A lone phenylalanine stands among the arginines, acidic side chains and proline-rich loops of the site considered here. It belongs to a 2-amino-4-hydroxy-6-hydroxymethyldihydropteridine diphosphokinase from Synechococcales, and the binder is an antibody Fv. All structures and outcomes come from computation, and none has been measured.

Target sequence: MSSSVPVAVALGSNLGQPLRQLRWASQQLALLAEPGSYRCSPWFRSAPVGGPPGQDDYINGVALLRAHGDAGLFLQRLQRLEHLAGRRPGPRWGPRPLDLDLLWWGEQQATGPHLRLPHPRWRERSFVLAPLAALEPGLRAPGETRTMGQLLRDCPMARPTRLA

Starting binder: VH: EVQLQQSGAELVRPGASVKLSCTASGFDFDYFRMHWVKQRPEQGLEWIGRIKVVNGLTEYDPSFQGKATITADTSSNTAYLELSSLTSEDTAVYYCTRPLGRPSGTLGYWGQGTSVTVSS VL: DIQMTQSPASLSASVGETVTITCRASGNIDGDLAWYQQKQGKSPQLLVYNADTLADGVPSRFSGSGSGTQYSLKINSLQPEDFGSYYCQHSDFGYLLTFGGGTKLEVK

Predicted structure:
Amino acid sequence: MSSSVPVAVALGSNLGQPLRQLRWASQQLALLAEPGSYRCSPWFRSAPVGGPPGQDDYINGVALLRAHGDAGLFLQRLQRLEHLAGRRPGPRWGPRPLDLDLLWWGEQQATGPHLRLPHPRWRERSFVLAPLAALEPGLRAPGETRTMGQLLRDCPMARPTRLA
Amino acid sequence: EVQLQQSGAELVRPGASVKLSCTASGFDFDYFRMHWVKQRPEQGLEWIGRIKVVNGLTEYDPSFQGKATITADTSSNTAYLELSSLTSEDTAVYYCTRPLGRPSGTLGYWGQGTSVTVSS
Amino acid sequence: DIQMTQSPASLSASVGETVTITCRASGNIDGDLAWYQQKQGKSPQLLVYNADTLADGVPSRFSGSGSGTQYSLKINSLQPEDFGSYYCQHSDFGYLLTFGGGTKLEVK
Repeated sequence: MSSSVPVAVALGSNLGQPLRQLRWASQQLALLAEPGSYRCSPWFRSAPVGGPPGQDDYINGVALLRAHGDAGLFLQRLQRLEHLAGRRPGPRWGPRPLDLDLLWWGEQQATGPHLRLPHPRWRERSFVLAPLAALEPGLRAPGETRTMGQLLRDCPMARPTRLA
Repeated sequence: EVQLQQSGAELVRPGASVKLSCTASGFDFDYFRMHWVKQRPEQGLEWIGRIKVVNGLTEYDPSFQGKATITADTSSNTAYLELSSLTSEDTAVYYCTRPLGRPSGTLGYWGQGTSVTVSS
Repeated sequence: DIQMTQSPASLSASVGETVTITCRASGNIDGDLAWYQQKQGKSPQLLVYNADTLADGVPSRFSGSGSGTQYSLKINSLQPEDFGSYYCQHSDFGYLLTFGGGTKLEVK
């Protein structure tokens, strides 16, 4: 039986009912996790990155889980969840966009055009670091010497606001 | 300031391939998806596909499967569109675009377009 | 797949008139609809997103409306710079984009 590896996934949405989207996405990610390993952060609100002023704020979170198998196939499953988010049954009250990013897959390193692990920018983004630090401020990502709390403190990007 | 600077006009022969480029500045390139749109005068705007820059995953309109290949190079902040086996139907202006927000399909920023002419 | 049907295909109007362009989706799109303007020889520009939200810098004489499968772009008191082509667009939440066939707005 193959051993599982620690995995982190960033979640984001900003249109329609973003909390509904994110809660649905978290439920789906939990089904991909080794039983008992799934944790999801509180949600955080931040200003949109790289958009015009006055755009809707972005809602972010991070999931930690353990998983088996291939990182590339897991990334394809994340893409499938992004597509399904707009097509799931139920009331539709506006756009239902979803972003899921694979942050790391155990200790795996990849720099190819179709798979980059760890995610190249995760340490620079307060909307990733704040959810991670809220889950476990003492957590260290695979290959990191600084904790999530230390990384967040040193991050120059404006901090997002935690939602209840 | 968001800017999308596209490569210059192309005159190509049928059966050849062409690779168009789109260099981005003023934003975090690998945070977004980059889209390509084709425009022939009588057919209006046609979505070709997009790439999620950070991981290279692509999605194409079915009518462009096998015709178009979208890639991105994060070291140069450049997205590419390659068109293969060119025919007169490929004569068009090609736009690169970036959505308004990361998960959005609303195309807020557009390059100036690259004209491709396929002639014998 | 959602298909977008835009009407009319062309429209002649005079400066000062009010015009309405319509876009019908083949299924409920819940206001996930944008409008673009393209002037002769230029790139498209975003006018409206989320069916009724004006993009930055767009004059208030433009307005979008609609719900479900039926959507409209209204231009009050046409100005000379408003002539050109207009496109509606739906995205399947950022992954599958579908444009309407376009409306060419010409001076009468």

Numbering runs sequentially along each chain. Binder residues are marked VH or VL, and unmarked residues are the target's. Each trial edits the baseline, the best design up to that point.

With VH Y31E, in CDR-H1, predicted binding suffers. The tyrosine lies against Val49, Arg125 and Phe127, whereas the glutamate variant has no reliable pose. Lost packing may be the cost, and a nearby arginine does not guarantee that an acid will make up for it.

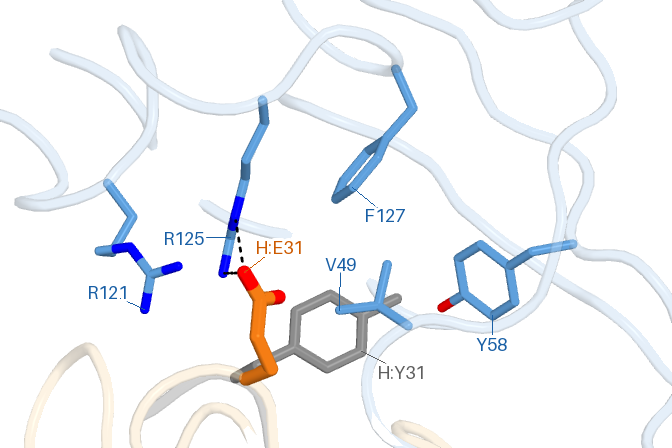
VH Y31E near Val49, Arg125 and Phe127, with the old side chain in gray, the new one in orange and target residues in blue. Only one of the repeated predictions is pictured each time, with dashes for its possible hydrogen bonds; the text goes by what most predictions agree on, which may be fewer bonds.

The next edit is VL D92E, in CDR-L3, and the computed outcome is essentially no change. The aspartate forms a salt bridge with Arg87, while the longer glutamate only grazes Pro95, and VL Asp30 loses its packing on Arg92. The bridge appears dispensable. The baseline stays.

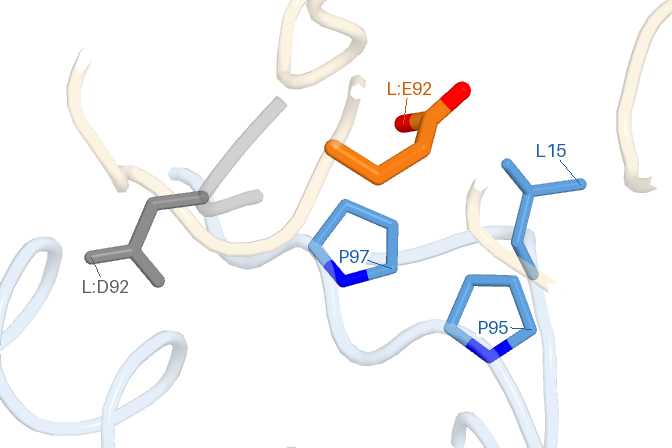
VL D92E near Leu15, Pro95 and Pro97, with the old binder superimposed on the new pose.

With VH Y31R and VH P103V in place, the binder is predicted to underperform the baseline. The arginine would bring positive charge close to Arg125, and the valine replaces a rigid CDR-H3 proline resting on Tyr58, Pro97 and Asp99. No dependable pose emerges, and either edit could be responsible.

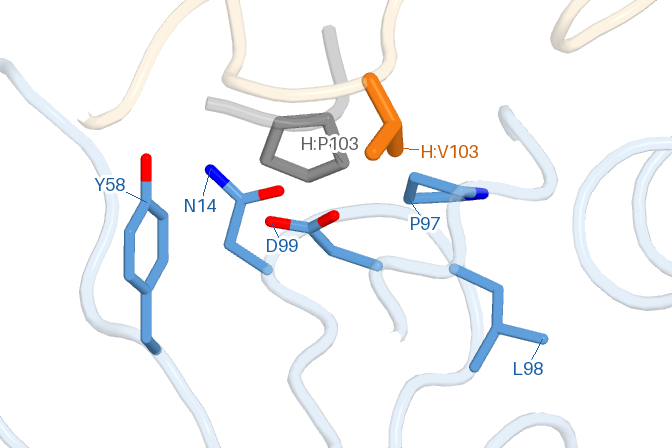
VH P103V beside Tyr58, Pro97 and Asp99.

In the variant combining VH R102Y and VL F93M, modelled recognition is poorer. VH Arg102 lies against Tyr58 and Asp99 and pairs with Asp101, despite the like charge of nearby Arg125. Tyrosine cannot form that salt bridge. VL Phe93 covers Gly86, Arg92 and the stretch from Pro95 to Pro97. The new pose is uncertain, and the effects of the edits cannot be separated.

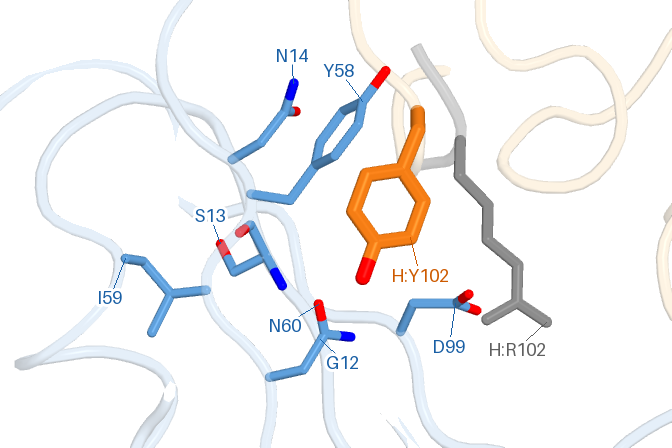
VH R102Y near Asn14, Tyr58 and Asp99.

Relative to the baseline, VH V53E is expected to bind far worse. This CDR-H2 valine hydrogen-bonds to Arg116 through its backbone, which glutamate could also do, yet the variant has no trustworthy pose. The contacts do not explain the loss, though a charge here might disturb the loop itself.

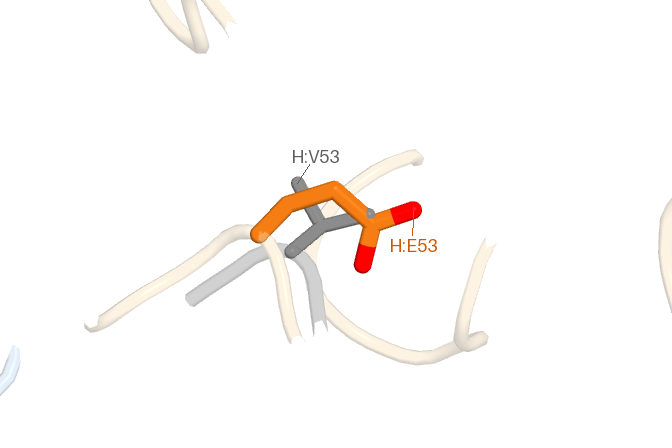
VH V53E, with no target residue close enough to be drawn.

For VL D30A, in CDR-L1, predicted binding declines. The aspartate sits along Arg92, Trp93 and Gly94 and hydrogen-bonds to the Trp93 backbone. Alanine has no polar side chain, and the variant cannot be placed with confidence, suggesting that the aspartate helps secure this target loop.

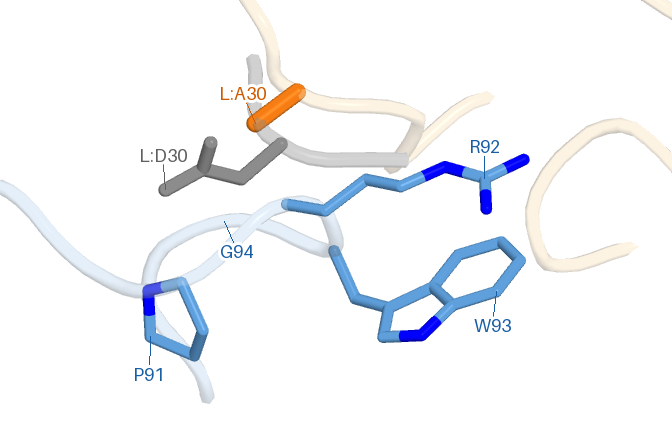
VL D30A beside Arg92, Trp93 and Gly94.

VH N55G and VL D92L are made together, and the computed result is weaker binding. Glycine removes a CDR-H2 side chain that rests on Leu75, while leucine puts a hydrocarbon where the aspartate meets Arg87. The pose is unresolved, and neither edit can be blamed individually.

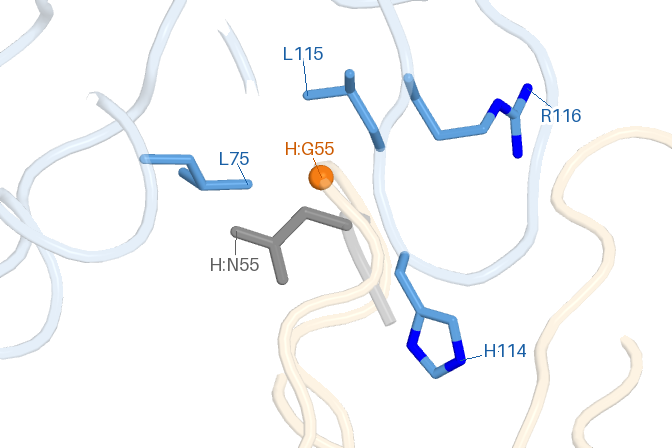
VH N55G near Leu75, His114, Leu115 and Arg116.

With VH Y31V in place, the binder falls far below the baseline in predicted binding, and no reliable pose is found. Valine is hydrophobic, but probably too short to cover Val49, Arg125 and Phe127 as tyrosine does, and it offers the arginine no polar partner.

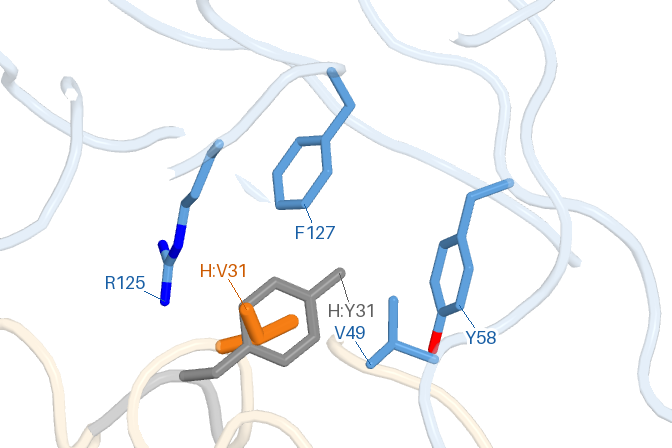
VH Y31V facing Val49, Arg125 and Phe127.

In the VL D92Q variant, modelled recognition is better. The salt bridge to Arg87 gives way to a light touch on Gly86, and Arg87 now hydrogen-bonds to the backbone of VL Gly94. VL Asp30 and VL Phe93 each lose some packing. Since the similarly sized glutamate brings no gain, the neutral amide may be what permits a better seating of the loop. This design becomes the baseline.

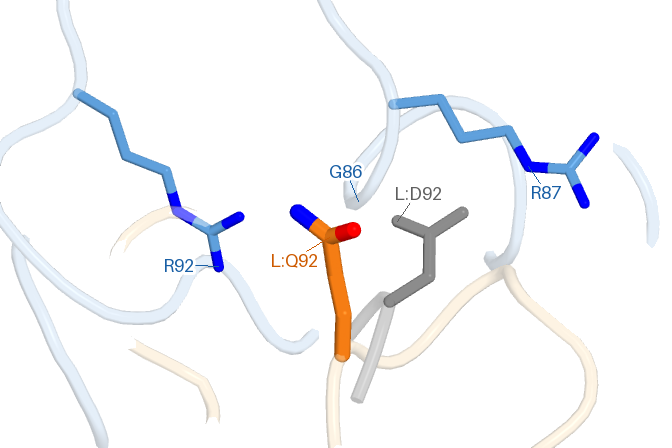
VL D92Q near Gly86, Arg87 and Arg92.

Relative to this new baseline, VH Y31D is expected to bind about the same. The aspartate trades the tyrosine's packing for a salt bridge with Arg125. Elsewhere, VH Lys52 gains a bridge to Asp99 as VH Pro103 slips off that residue. Charge pairing can apparently stand in for the ring. Glutamate's poorer showing may reflect its length or the different baseline. The tyrosine is kept.

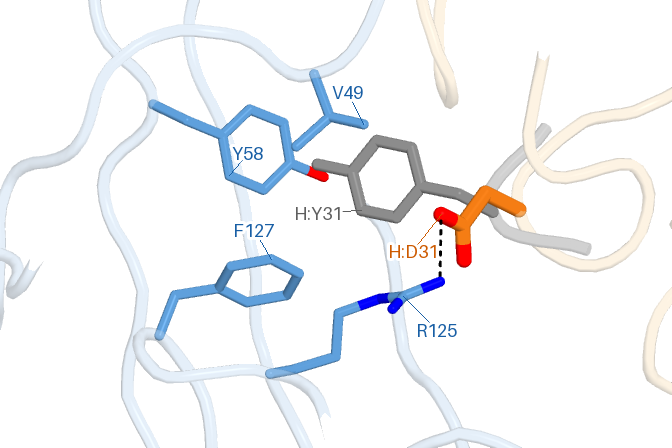
VH Y31D beside Val49, Arg125 and Phe127.

With VL D32V, in CDR-L1, predicted binding improves greatly. The aspartate only brushes Pro95, whereas valine packs against both Gly94 and Pro95. VL Gln92 also settles onto Pro95 and hydrogen-bonds to the backbones of Gly94 and Arg96. A compact nonpolar group probably suits this glycine-proline surface better than a charge, and lets the glutamine engage. The edit is carried forward.

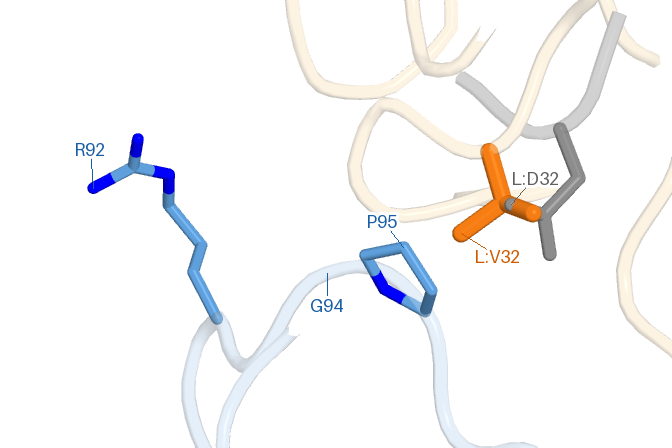
VL D32V beside Arg92, Gly94 and Pro95.

The same position is changed again, by VL V32Y, and the computed outcome is a decline. Tyrosine keeps contact with Pro95 but not Gly94, and VL Gln92 loses its backbone hydrogen bonds and its packing on Arg96. The ring is probably too bulky to allow the close approach that valine does.

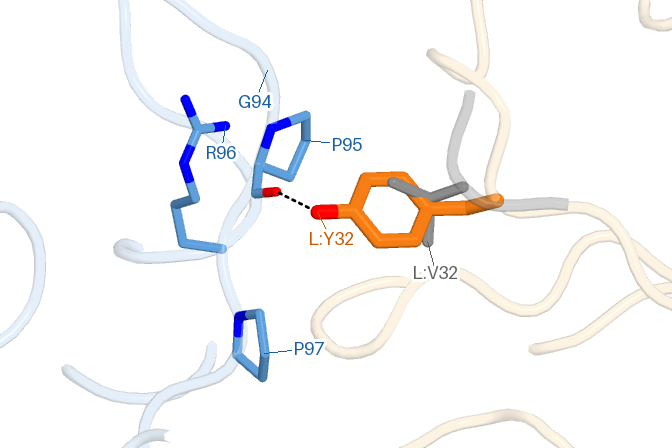
VL V32Y against Gly94, Pro95, Arg96 and Pro97.

With VL G94P in place, the binder is predicted to do far worse than the baseline. Proline touches His83, but the CDR-L3 backbone hydrogen bond to Arg87 disappears. VL Val32 loses contact with Gly94, and VL Gln92 stops packing on Pro95 and Arg96. The loop seems to need a backbone shape that glycine allows and proline restricts.

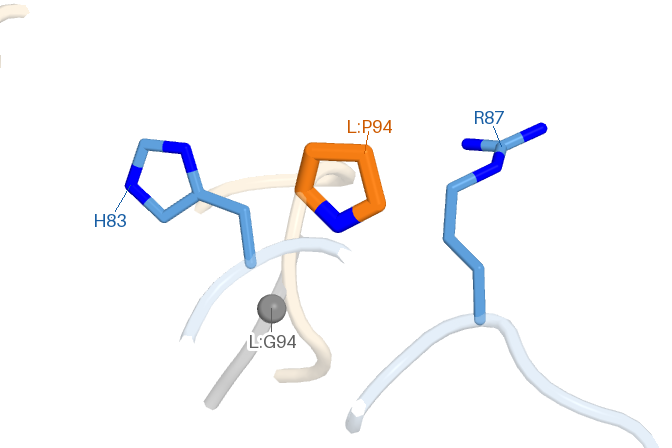
VL G94P near His83 and Arg87, with the old binder superimposed on the new pose.

In the VL Q92A variant, modelled recognition is poorer. Glutamine lies against Gly86, Pro95 and Arg96 and bonds to the target's backbone, while alanine makes no lasting contact. VH Thr74 gains packing on Arg116, but VH Arg102 loses bonds to Tyr58 and Asp99, and VL Asp30 its salt bridge with Arg96. The glutamine's reach and amide appear to steady the wider interface.

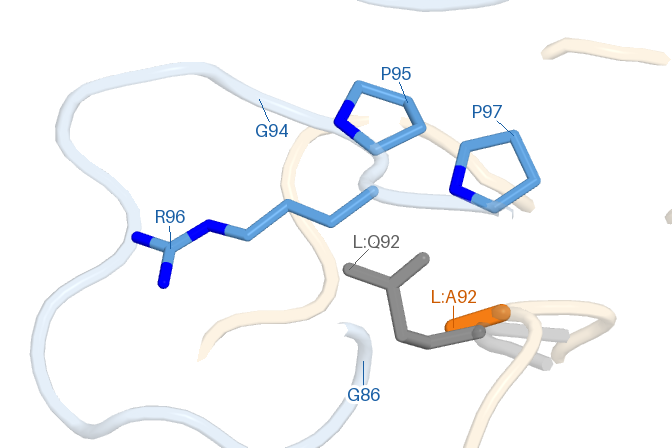
VL Q92A near Gly86, Gly94, Pro95 and Arg96.

Relative to the baseline, the pair VH L100Y and VL F93Q is expected to bind better. In CDR-H3, tyrosine rests on Pro52 as leucine does. VL Phe93 by now only skims Glu82, Pro97 and Leu98, whereas glutamine packs on Glu82 and hydrogen-bonds to the backbones of Glu82 and Leu98. Framework residue VH Thr74 gains contact with Arg116, and VL Val32 loses contact with Gly94. The new hydrogen bonds are a plausible source of the gain, but neither edit is tested alone. Both enter the baseline.

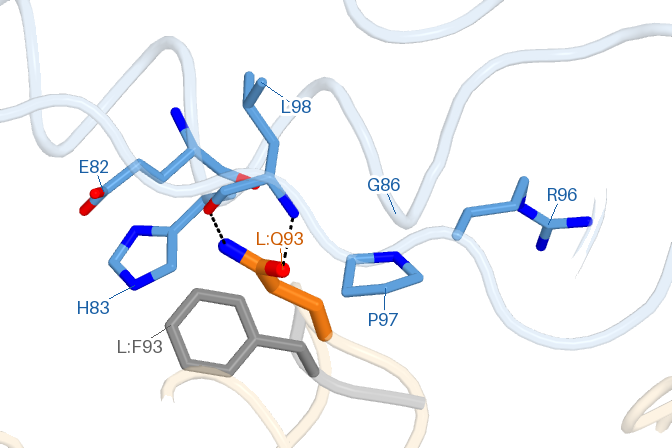
VL F93Q among Glu82, His83, Pro97 and Leu98.

For VH E59L, in CDR-H2, predicted binding suffers greatly. Glutamate lies against His83 and hydrogen-bonds to it, while leucine holds no steady contact. VL Gln92 also loses its backbone hydrogen bonds and its packing on Pro95. New contacts from other residues to Gln79, His83 and Leu115 do not compensate, which suggests that the glutamate helps orient the whole Fv.

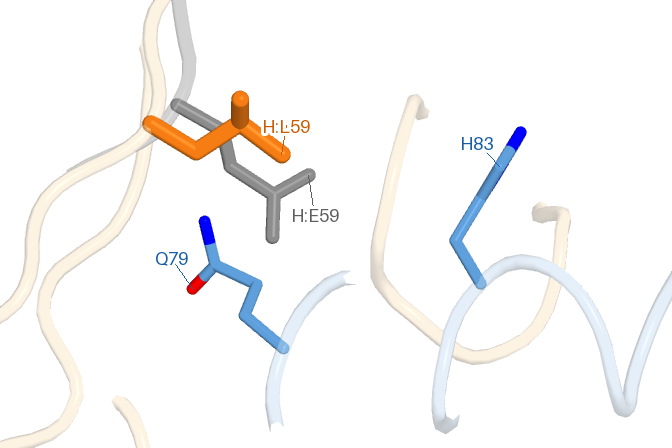
VH E59L near Gln79 and His83.

The edit VL N50R is made in CDR-L2, and computed binding is about unchanged. Asparagine only grazes Leu15 and Pro95, while arginine packs on both and forms a salt bridge with Asp56. However, VH Asp30 loses its bridge to Arg125, perhaps cancelling the benefit. The baseline stays.

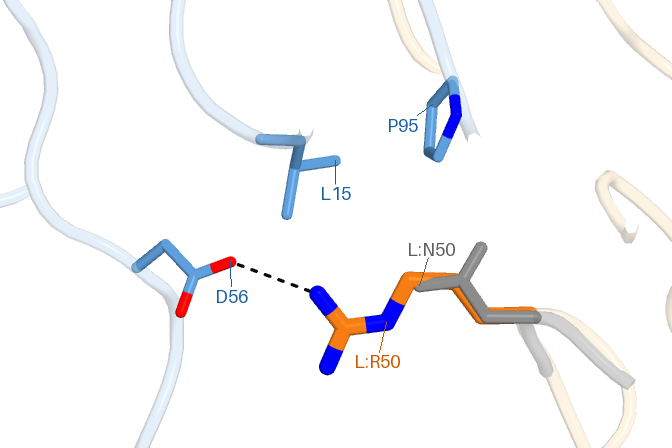
VL N50R beside Leu15, Asp56 and Pro95.

The best design overall carries VH L100Y with VL D32V, D92Q and F93Q. It is predicted to bind far better than the starting Fv, and its interface is modelled with confidence.

Final binder: VH: EVQLQQSGAELVRPGASVKLSCTASGFDFDYFRMHWVKQRPEQGLEWIGRIKVVNGLTEYDPSFQGKATITADTSSNTAYLELSSLTSEDTAVYYCTRPYGRPSGTLGYWGQGTSVTVSS VL: DIQMTQSPASLSASVGETVTITCRASGNIDGVLAWYQQKQGKSPQLLVYNADTLADGVPSRFSGSGSGTQYSLKINSLQPEDFGSYYCQHSQQGYLLTFGGGTKLEVK

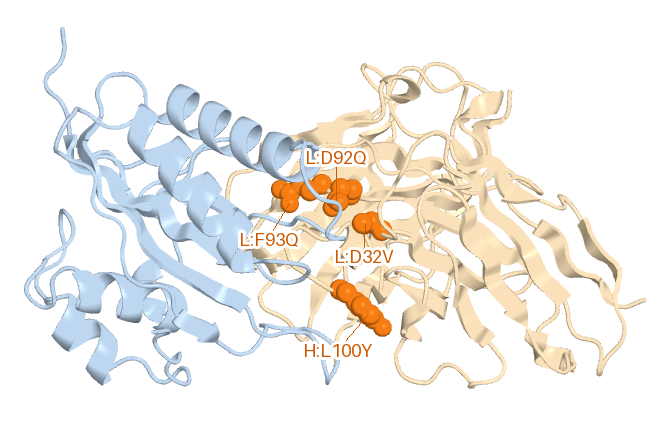
The whole final complex, with the target in pale blue, the binder in pale orange and the side chains that differ from the start as orange spheres.

The predictions favor a close fit between VL and the target loop from Arg92 to Leu98. That means a compact hydrophobic valine at VL 32 against Pro95, a glutamine at VL 92 to bond with the target's backbone, and an aspartate at VL 30 facing Arg92 and Arg96. Glycine is preferred at VL 94, where the backbone meets Arg87. Glutamine at VL 93 and tyrosine at VH 100 are supported only as a pair.

On VH, the predictions favor keeping Glu59 against His83, valine at 53, and tyrosine at 31 against Val49, Arg125 and Phe127, with aspartate a comparable alternative. The modelled interface also matches charges, though these pairings are not tested singly: VH Asp28 and VH Asp30 face Arg121 and Arg125, while VH Arg33, VH Lys52 and VH Arg102 meet the acidic patch of Glu82, Asp99 and Asp101.

The predictions most strongly disfavor valine at VH 31, glutamate at VH 53, leucine at VH 59 and proline at VL 94. They also count against glutamate at VH 31, a bulky ring at VL 32, and alanine at VL 30 or VL 92. An added salt bridge is no assurance of a predicted gain, and the designs that fare best pair snug packing with hydrogen bonds to the target's backbone.